Researcher: The target is DprA, a DNA processing protein from Sutterella.

Target sequence: MPGLTPEALFKLLPEDVRILARDDADYPSAFALLKDAPEVLVCEGDPTLLECEATVSIVGSRNASEARTASTFEAAQGLAERGFTVVSGLAAGIDRAAHEGALAARRPSGAVGRTAAVLGTPLAAPWPEENAELARRIARDGVLLSEAPQAAGLSFTPEARTASLHARNRLVAALGRGTLVMAAESGSSTLIEARAALALGKTVLIWHEAAGDSGARELLDEYRESPERVRVVASADEVAELLSPWQEVWWL

Starting minibinder, 68 residues: SERIDPEQKRELKYLLHFIIGLEAAGNLSPAVQSLGARLRALYKNIDRATVEELAEARRRFEEIYASL

The predicted pose of the binder on its target:
Amino acid sequence: MPGLTPEALFKLLPEDVRILARDDADYPSAFALLKDAPEVLVCEGDPTLLECEATVSIVGSRNASEARTASTFEAAQGLAERGFTVVSGLAAGIDRAAHEGALAARRPSGAVGRTAAVLGTPLAAPWPEENAELARRIARDGVLLSEAPQAAGLSFTPEARTASLHARNRLVAALGRGTLVMAAESGSSTLIEARAALALGKTVLIWHEAAGDSGARELLDEYRESPERVRVVASADEVAELLSPWQEVWWL
Amino acid sequence: SERIDPEQKRELKYLLHFIIGLEAAGNLSPAVQSLGARLRALYKNIDRATVEELAEARRRFEEIYASL
């Protein structure tokens, strides 16, 4: 990093990237649930869509089948059409399909459906690289969030990147009113993320095609006496009904 | 003393973000820890932070950065 001053580094950060500390008005209120909420995070796009609209976190494997990614696209599109902000992590597979489905939605006003991506990397260096163009679309029509250092010249070893991507998942879990699982095998990061959402008091919804996955079966079995916490769903309507911000959950 | 303007407030938040990144990467030198504490204090009262206070924090950051 020789030859760069803090002022030069600061000016490399685009003007439309906002820097949000915990006391700022647009800092996501959902992060109050986290014991390790970021002291500072950066965003590009419109963070108010995390406060003003219903949110759903969509998670699943990076190597999901074409059938699962197609179902994810359709479910995300349906939820975005119903006014939900689709939250995911910009990873390959399910995350990508969730974002693309949301961006394909058209609301009655003609506006594009909305999505939020939480990155484990700097905003200028989305991972995986094949999702860089998708990240630019999300910044334009939704919001990108990142707690990762935005410093030019800091190297990102594969190990550091993996750790940051795992740490990012807690933010995805916190932002949704609930979490929709599209593919989860035993021991997967998807299952860990679903458990993080449950630990925050949120509902986990298992897409019916994923109900036979080894990790999904573990969750369903573990929560068989608390079916209001983990349940199987088969449509975007069902997800929207269960996660609607204007309905109370009744425990009968 | 003159209060920092909106662009300078953005710079203060950036310096804090960068120091938090150094802490997360394991850089816990006394200089990093001291500046981190100072930047957090300035941010807590950001509307009262002065141009001179920001300039001093920037100079301390430059010393840390030069040693990286």

Where does the binder sit?

Modeller: On a site that includes the target's helical Pro6, Leu9 and Phe10, strand residues Ile19, Ala21 and Val40, and loops carrying Asp24, Glu39 and Ala148 to Ala151. Binder helix 1 makes most of the contacts, with helices 2 and 3 contributing. All structures and outcomes here come from computation, not measurement.

Researcher: What does the binder mutation Tyr65→Ala do in helix 3?

Modeller: It ranks about the same, so the start remains the current lead. Tyrosine lies against the target's Met1, Leu4 and Leu9, whereas alanine only grazes Leu4. Binder Phe61 picks up Leu9, which may compensate.

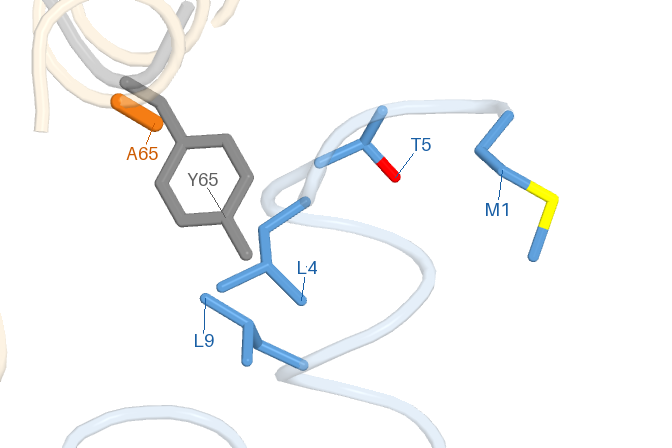
Tyr65→Ala, with the old side chain gray, the new one orange, and target Met1, Leu4, Thr5 and Leu9 blue. These views use one predicted model apiece and draw its polar contacts as dashes; the text follows the consensus of the predictions, so the two can differ.

Researcher: And Glu7→Phe, in helix 1?

Modeller: The ranking hardly moves, and the mutation is not kept. Both side chains touch target Phe10, so an aromatic partner here seems to add nothing.

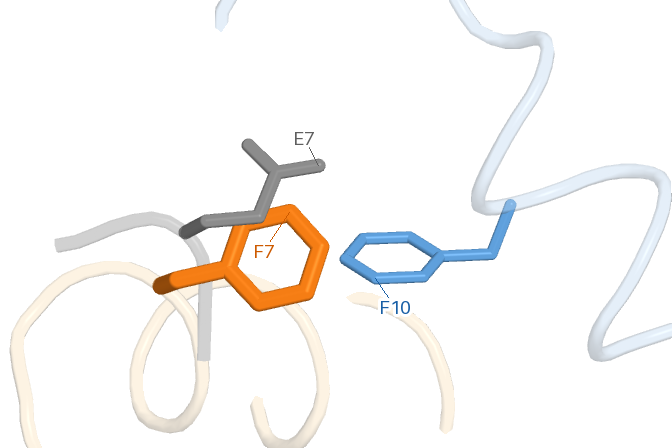
Glu7→Phe beside target Phe10.

Researcher: How does Tyr65→Leu fare?

Modeller: It comes out level with the current lead, which stays. Leucine keeps target Leu9 and exchanges Met1 and Leu4 for Thr5 and Pro6, apparently an even trade.

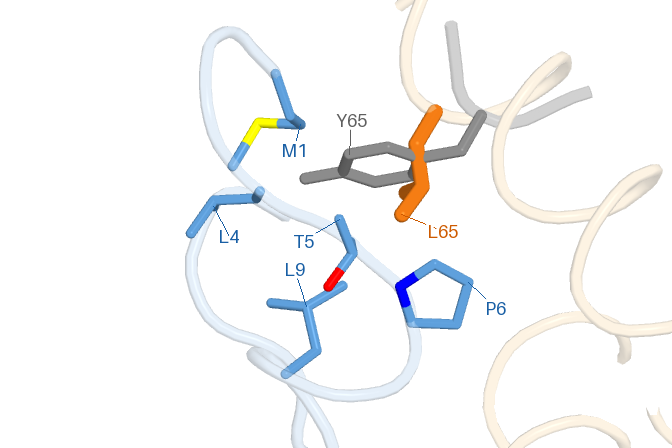
Tyr65→Leu with target Met1, Leu4, Thr5, Pro6 and Leu9.

Researcher: What about Glu7→Val?

Modeller: There is no real change, so Glu7 stays. Valine has no consistent contact with the target, which suggests that glutamate's contact with target Phe10 is dispensable.

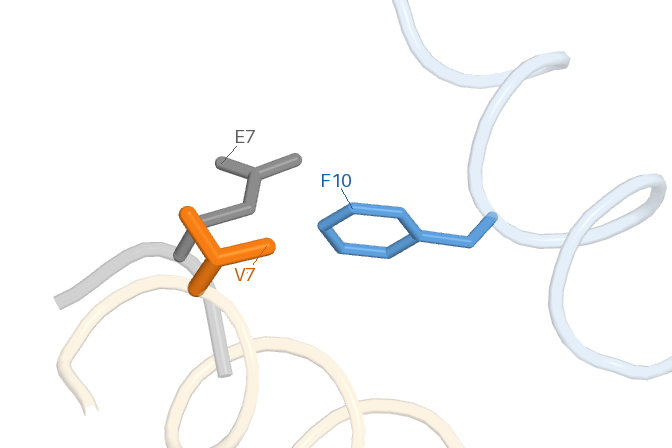
Glu7→Val with target Phe10.

Researcher: What happens with Phe18→Met, in helix 1?

Modeller: It ranks better and becomes the current lead. Phenylalanine touches target Ala151, while methionine reaches both Ala151 and Leu154. Elsewhere, binder Lys13 gains a hydrogen bond to the backbone of target Ile19, and binder Tyr43 meets target Asp23. A flexible hydrophobic chain may let the helix settle better than a rigid ring does.

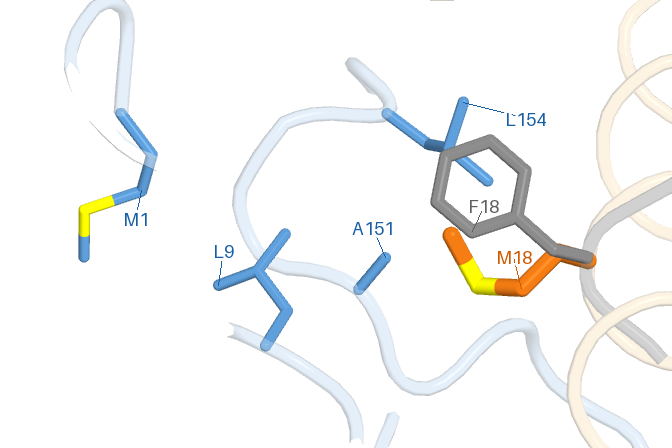
Phe18→Met with target Met1, Leu9, Ala151 and Leu154.

Researcher: And Tyr14→Lys, on the same helix?

Modeller: That variant is predicted to bind more weakly and is dropped. Tyrosine rests against the target's Phe10, Leu13 and Ile19. With lysine, the binder cannot be placed reliably, so its contacts are unknown. A charge probably suits this hydrophobic patch poorly.

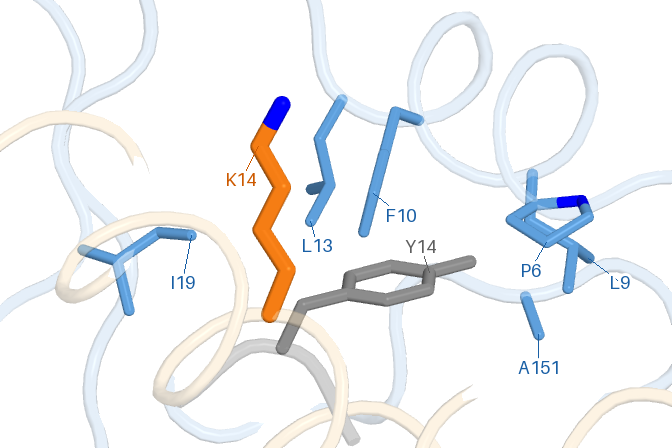
Tyr14→Lys with target Pro6, Leu9, Phe10, Leu13, Ile19 and Ala151.

Researcher: How does the trial of Glu11→Val, one helical turn away, come out?

Modeller: It ranks worse, so Glu11 stays. Either residue touches target Phe10, but other contacts shift. Binder Arg10 loses Phe10, Lys13 loses its hydrogen bond to target Ile19, and Met18 loses target Leu154, although Tyr65 gains target Leu4. The shorter side chain may change how the helix sits.

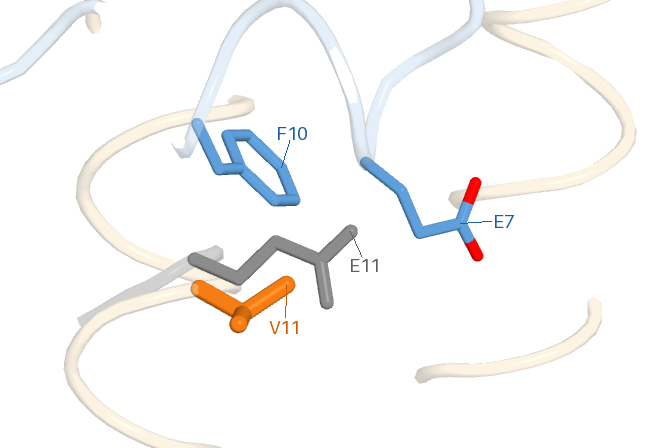
Glu11→Val with target Glu7 and Phe10.

Researcher: What does Arg58→His do in helix 3?

Modeller: It makes little difference and is not adopted. Both residues lie against the target's Glu7, so arginine's positive charge appears unnecessary there.

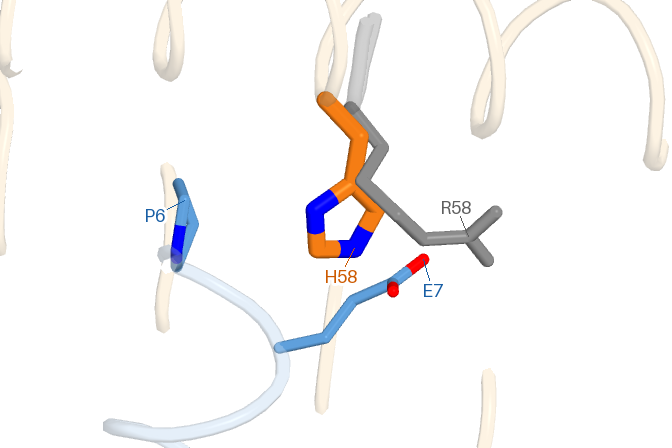
Arg58→His with target Pro6 and Glu7.

Researcher: And Tyr65→Phe?

Modeller: The two rank alike, and tyrosine stays. In the current lead it touches target Pro6, Leu9 and Gly153. Phenylalanine keeps the first two and swaps Gly153 for Leu154, so the hydroxyl seems unimportant.

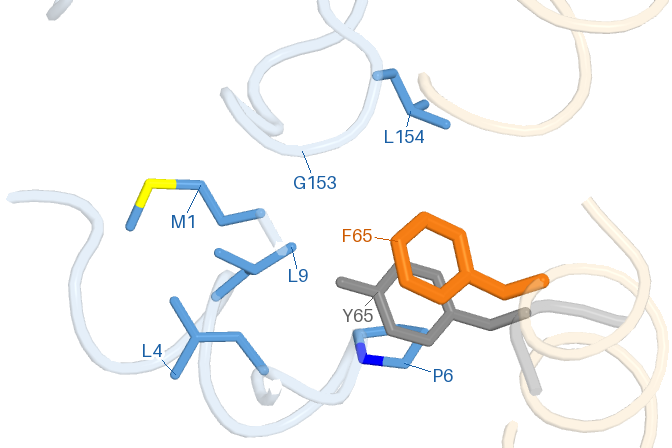
Tyr65→Phe with target Met1, Leu4, Pro6, Leu9, Gly153 and Leu154.

Researcher: What about Phe61→Met, also in helix 3?

Modeller: Tighter binding is predicted, and Met61 joins Met18 in the current lead. Old and new side chains both contact target Pro6. Binder Met18 now meets Pro6 too, leaving target Ala151 and Leu154. Removing the ring may let both methionines fit around the proline, and Met18's loop contacts look replaceable.

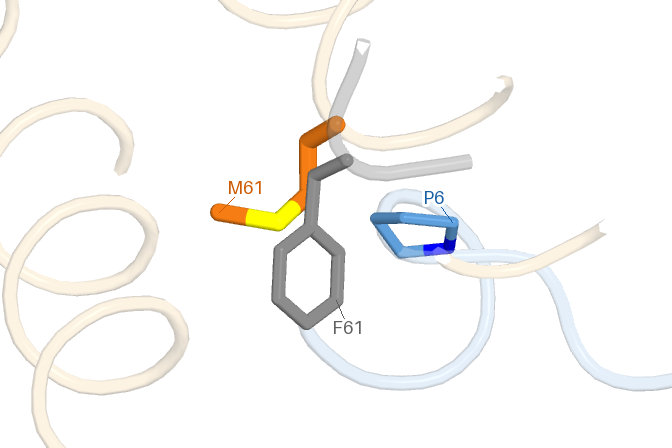
Phe61→Met beside target Pro6.

Researcher: What does Glu11→Ala do, back in helix 1?

Modeller: It ranks far worse and is discarded. Alanine still touches target Phe10, but binder Glu7 loses Phe10, His17 loses target Val42, and Tyr65 loses target Pro6. Alanine favors helices, so poor helix formation is unlikely to explain both this result and valine's. Glutamate's length or charge may matter, though the contacts don't say which.

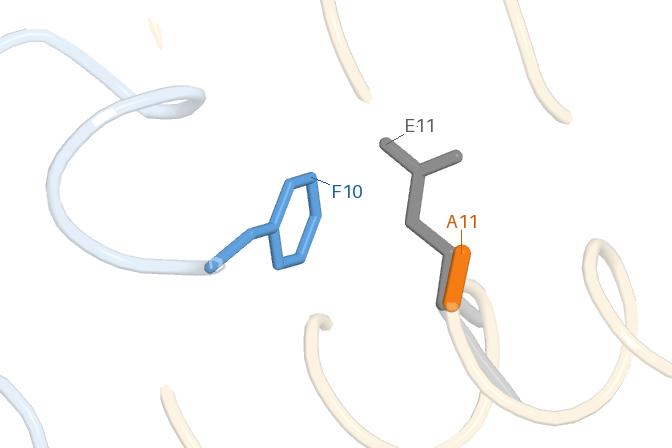
Glu11→Ala beside target Phe10.

Researcher: How does Tyr43→Val fare, in helix 2?

Modeller: It ranks far better and joins both methionines in the current lead. Tyrosine leans on target Ala21 and hydrogen-bonds to Asp24, while valine only brushes Ala21. Meanwhile binder Arg10 gains target Ile19, and binder Tyr14 gains target Gln150. The bulky ring may have kept helix 1 from seating fully. A hydrogen bond can be worth little when water can satisfy the same groups.

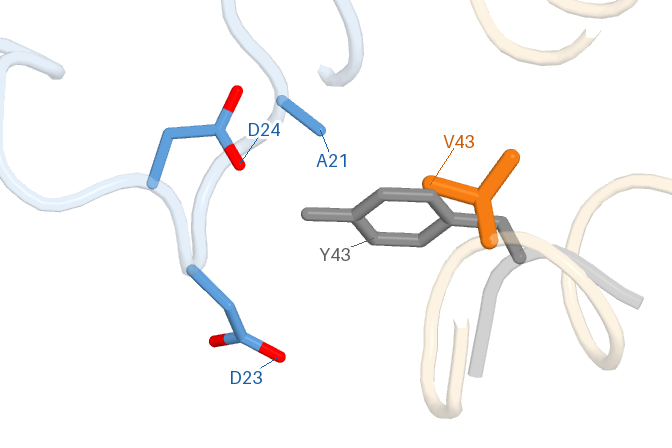
Tyr43→Val with target Ala21, Asp23 and Asp24.

Researcher: What does Tyr14→Lys do in this background?

Modeller: It is predicted to bind far more weakly, so tyrosine stays. The ring spans target Leu9, Phe10, Leu13, Ile19 and Gln150. Lysine keeps the middle three and hydrogen-bonds to the Phe10 backbone, but binder Glu7 and Arg10 both lose Phe10. The new bond apparently cannot replace a broad aromatic surface.

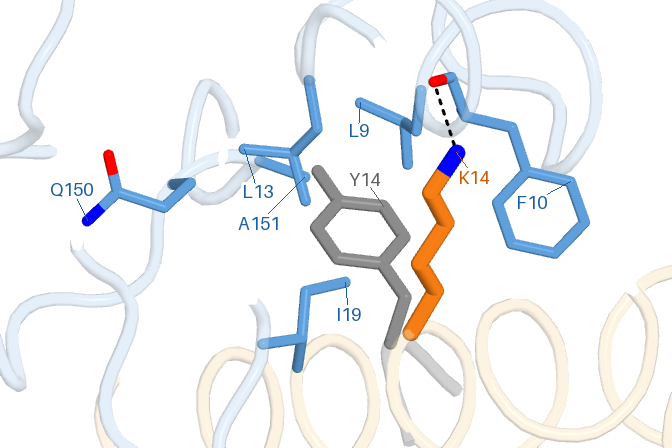
Tyr14→Lys with target Leu9, Phe10, Leu13, Ile19, Gln150 and Ala151.

Researcher: And Glu7→Phe on the current lead?

Modeller: Again the ranking is essentially unchanged, and glutamate stays. It contacts target Phe10, which the new ring only skims, consistent with a tolerant position.

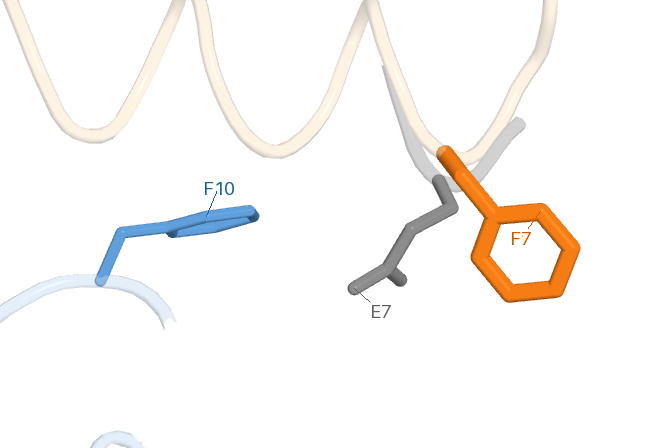
Glu7→Phe with target Phe10.

Researcher: What about Ile20→Pro, in helix 1?

Modeller: It ranks worse and is not kept. Isoleucine sits against target Glu39 and Val40. Proline loses both and just grazes target Pro149, while binder Tyr14 loses target Gln150. Proline has less reach and no backbone amide hydrogen, so it may also distort the helix.

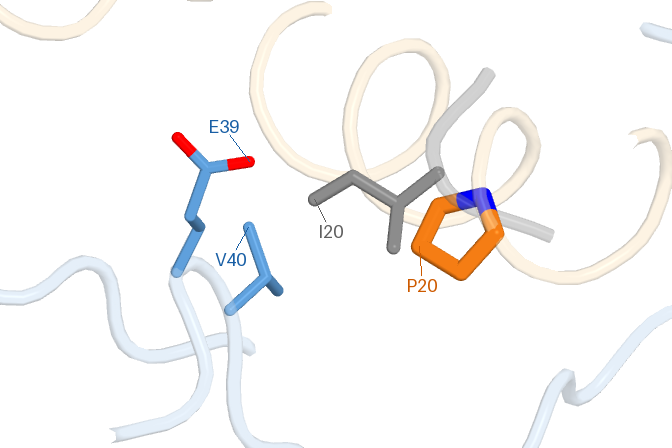
Ile20→Pro with target Glu39 and Val40.

Researcher: Which design is best overall?

Modeller: Phe18→Met + Phe61→Met + Tyr43→Val, which ranks far better than the start and has a confidently predicted interface.

Final sequence: SERIDPEQKRELKYLLHMIIGLEAAGNLSPAVQSLGARLRALVKNIDRATVEELAEARRRMEEIYASL

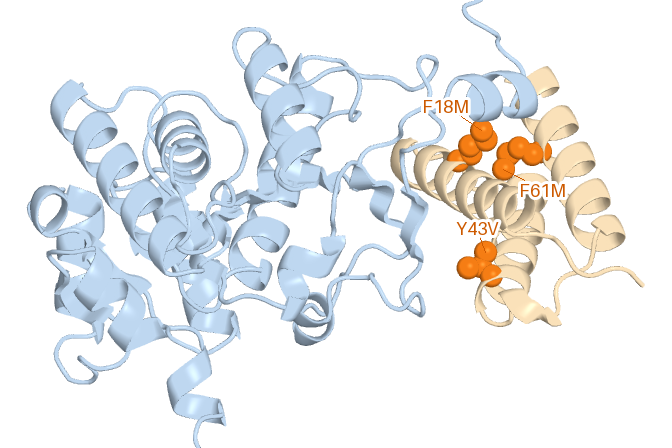
The final complex, with the target pale blue, the binder pale orange, and Met18, Val43 and Met61 as orange spheres.

Researcher: So what does this target want from a binder?

Modeller: The predictions favor an interface carried by binder helix 1, with aromatic Tyr14 on the hydrophobic patch around target Phe10, glutamate at position 11, and hydrophobic Ile20 against target Val40. Binder Arg10, Lys13 and His17 hydrogen-bond to the target's backbone, and Lys13 and Arg40 form salt bridges with target Asp24 and Glu39 respectively, though no trial tests these residues.

The predictions also favor methionine over phenylalanine at binder positions 18 and 61, near target Pro6, and compact valine over tyrosine at 43. Positions 7, 58 and 65 tolerate the substitutions tried. Lysine at 14, short nonpolar side chains at 11 and proline at 20 are disfavored.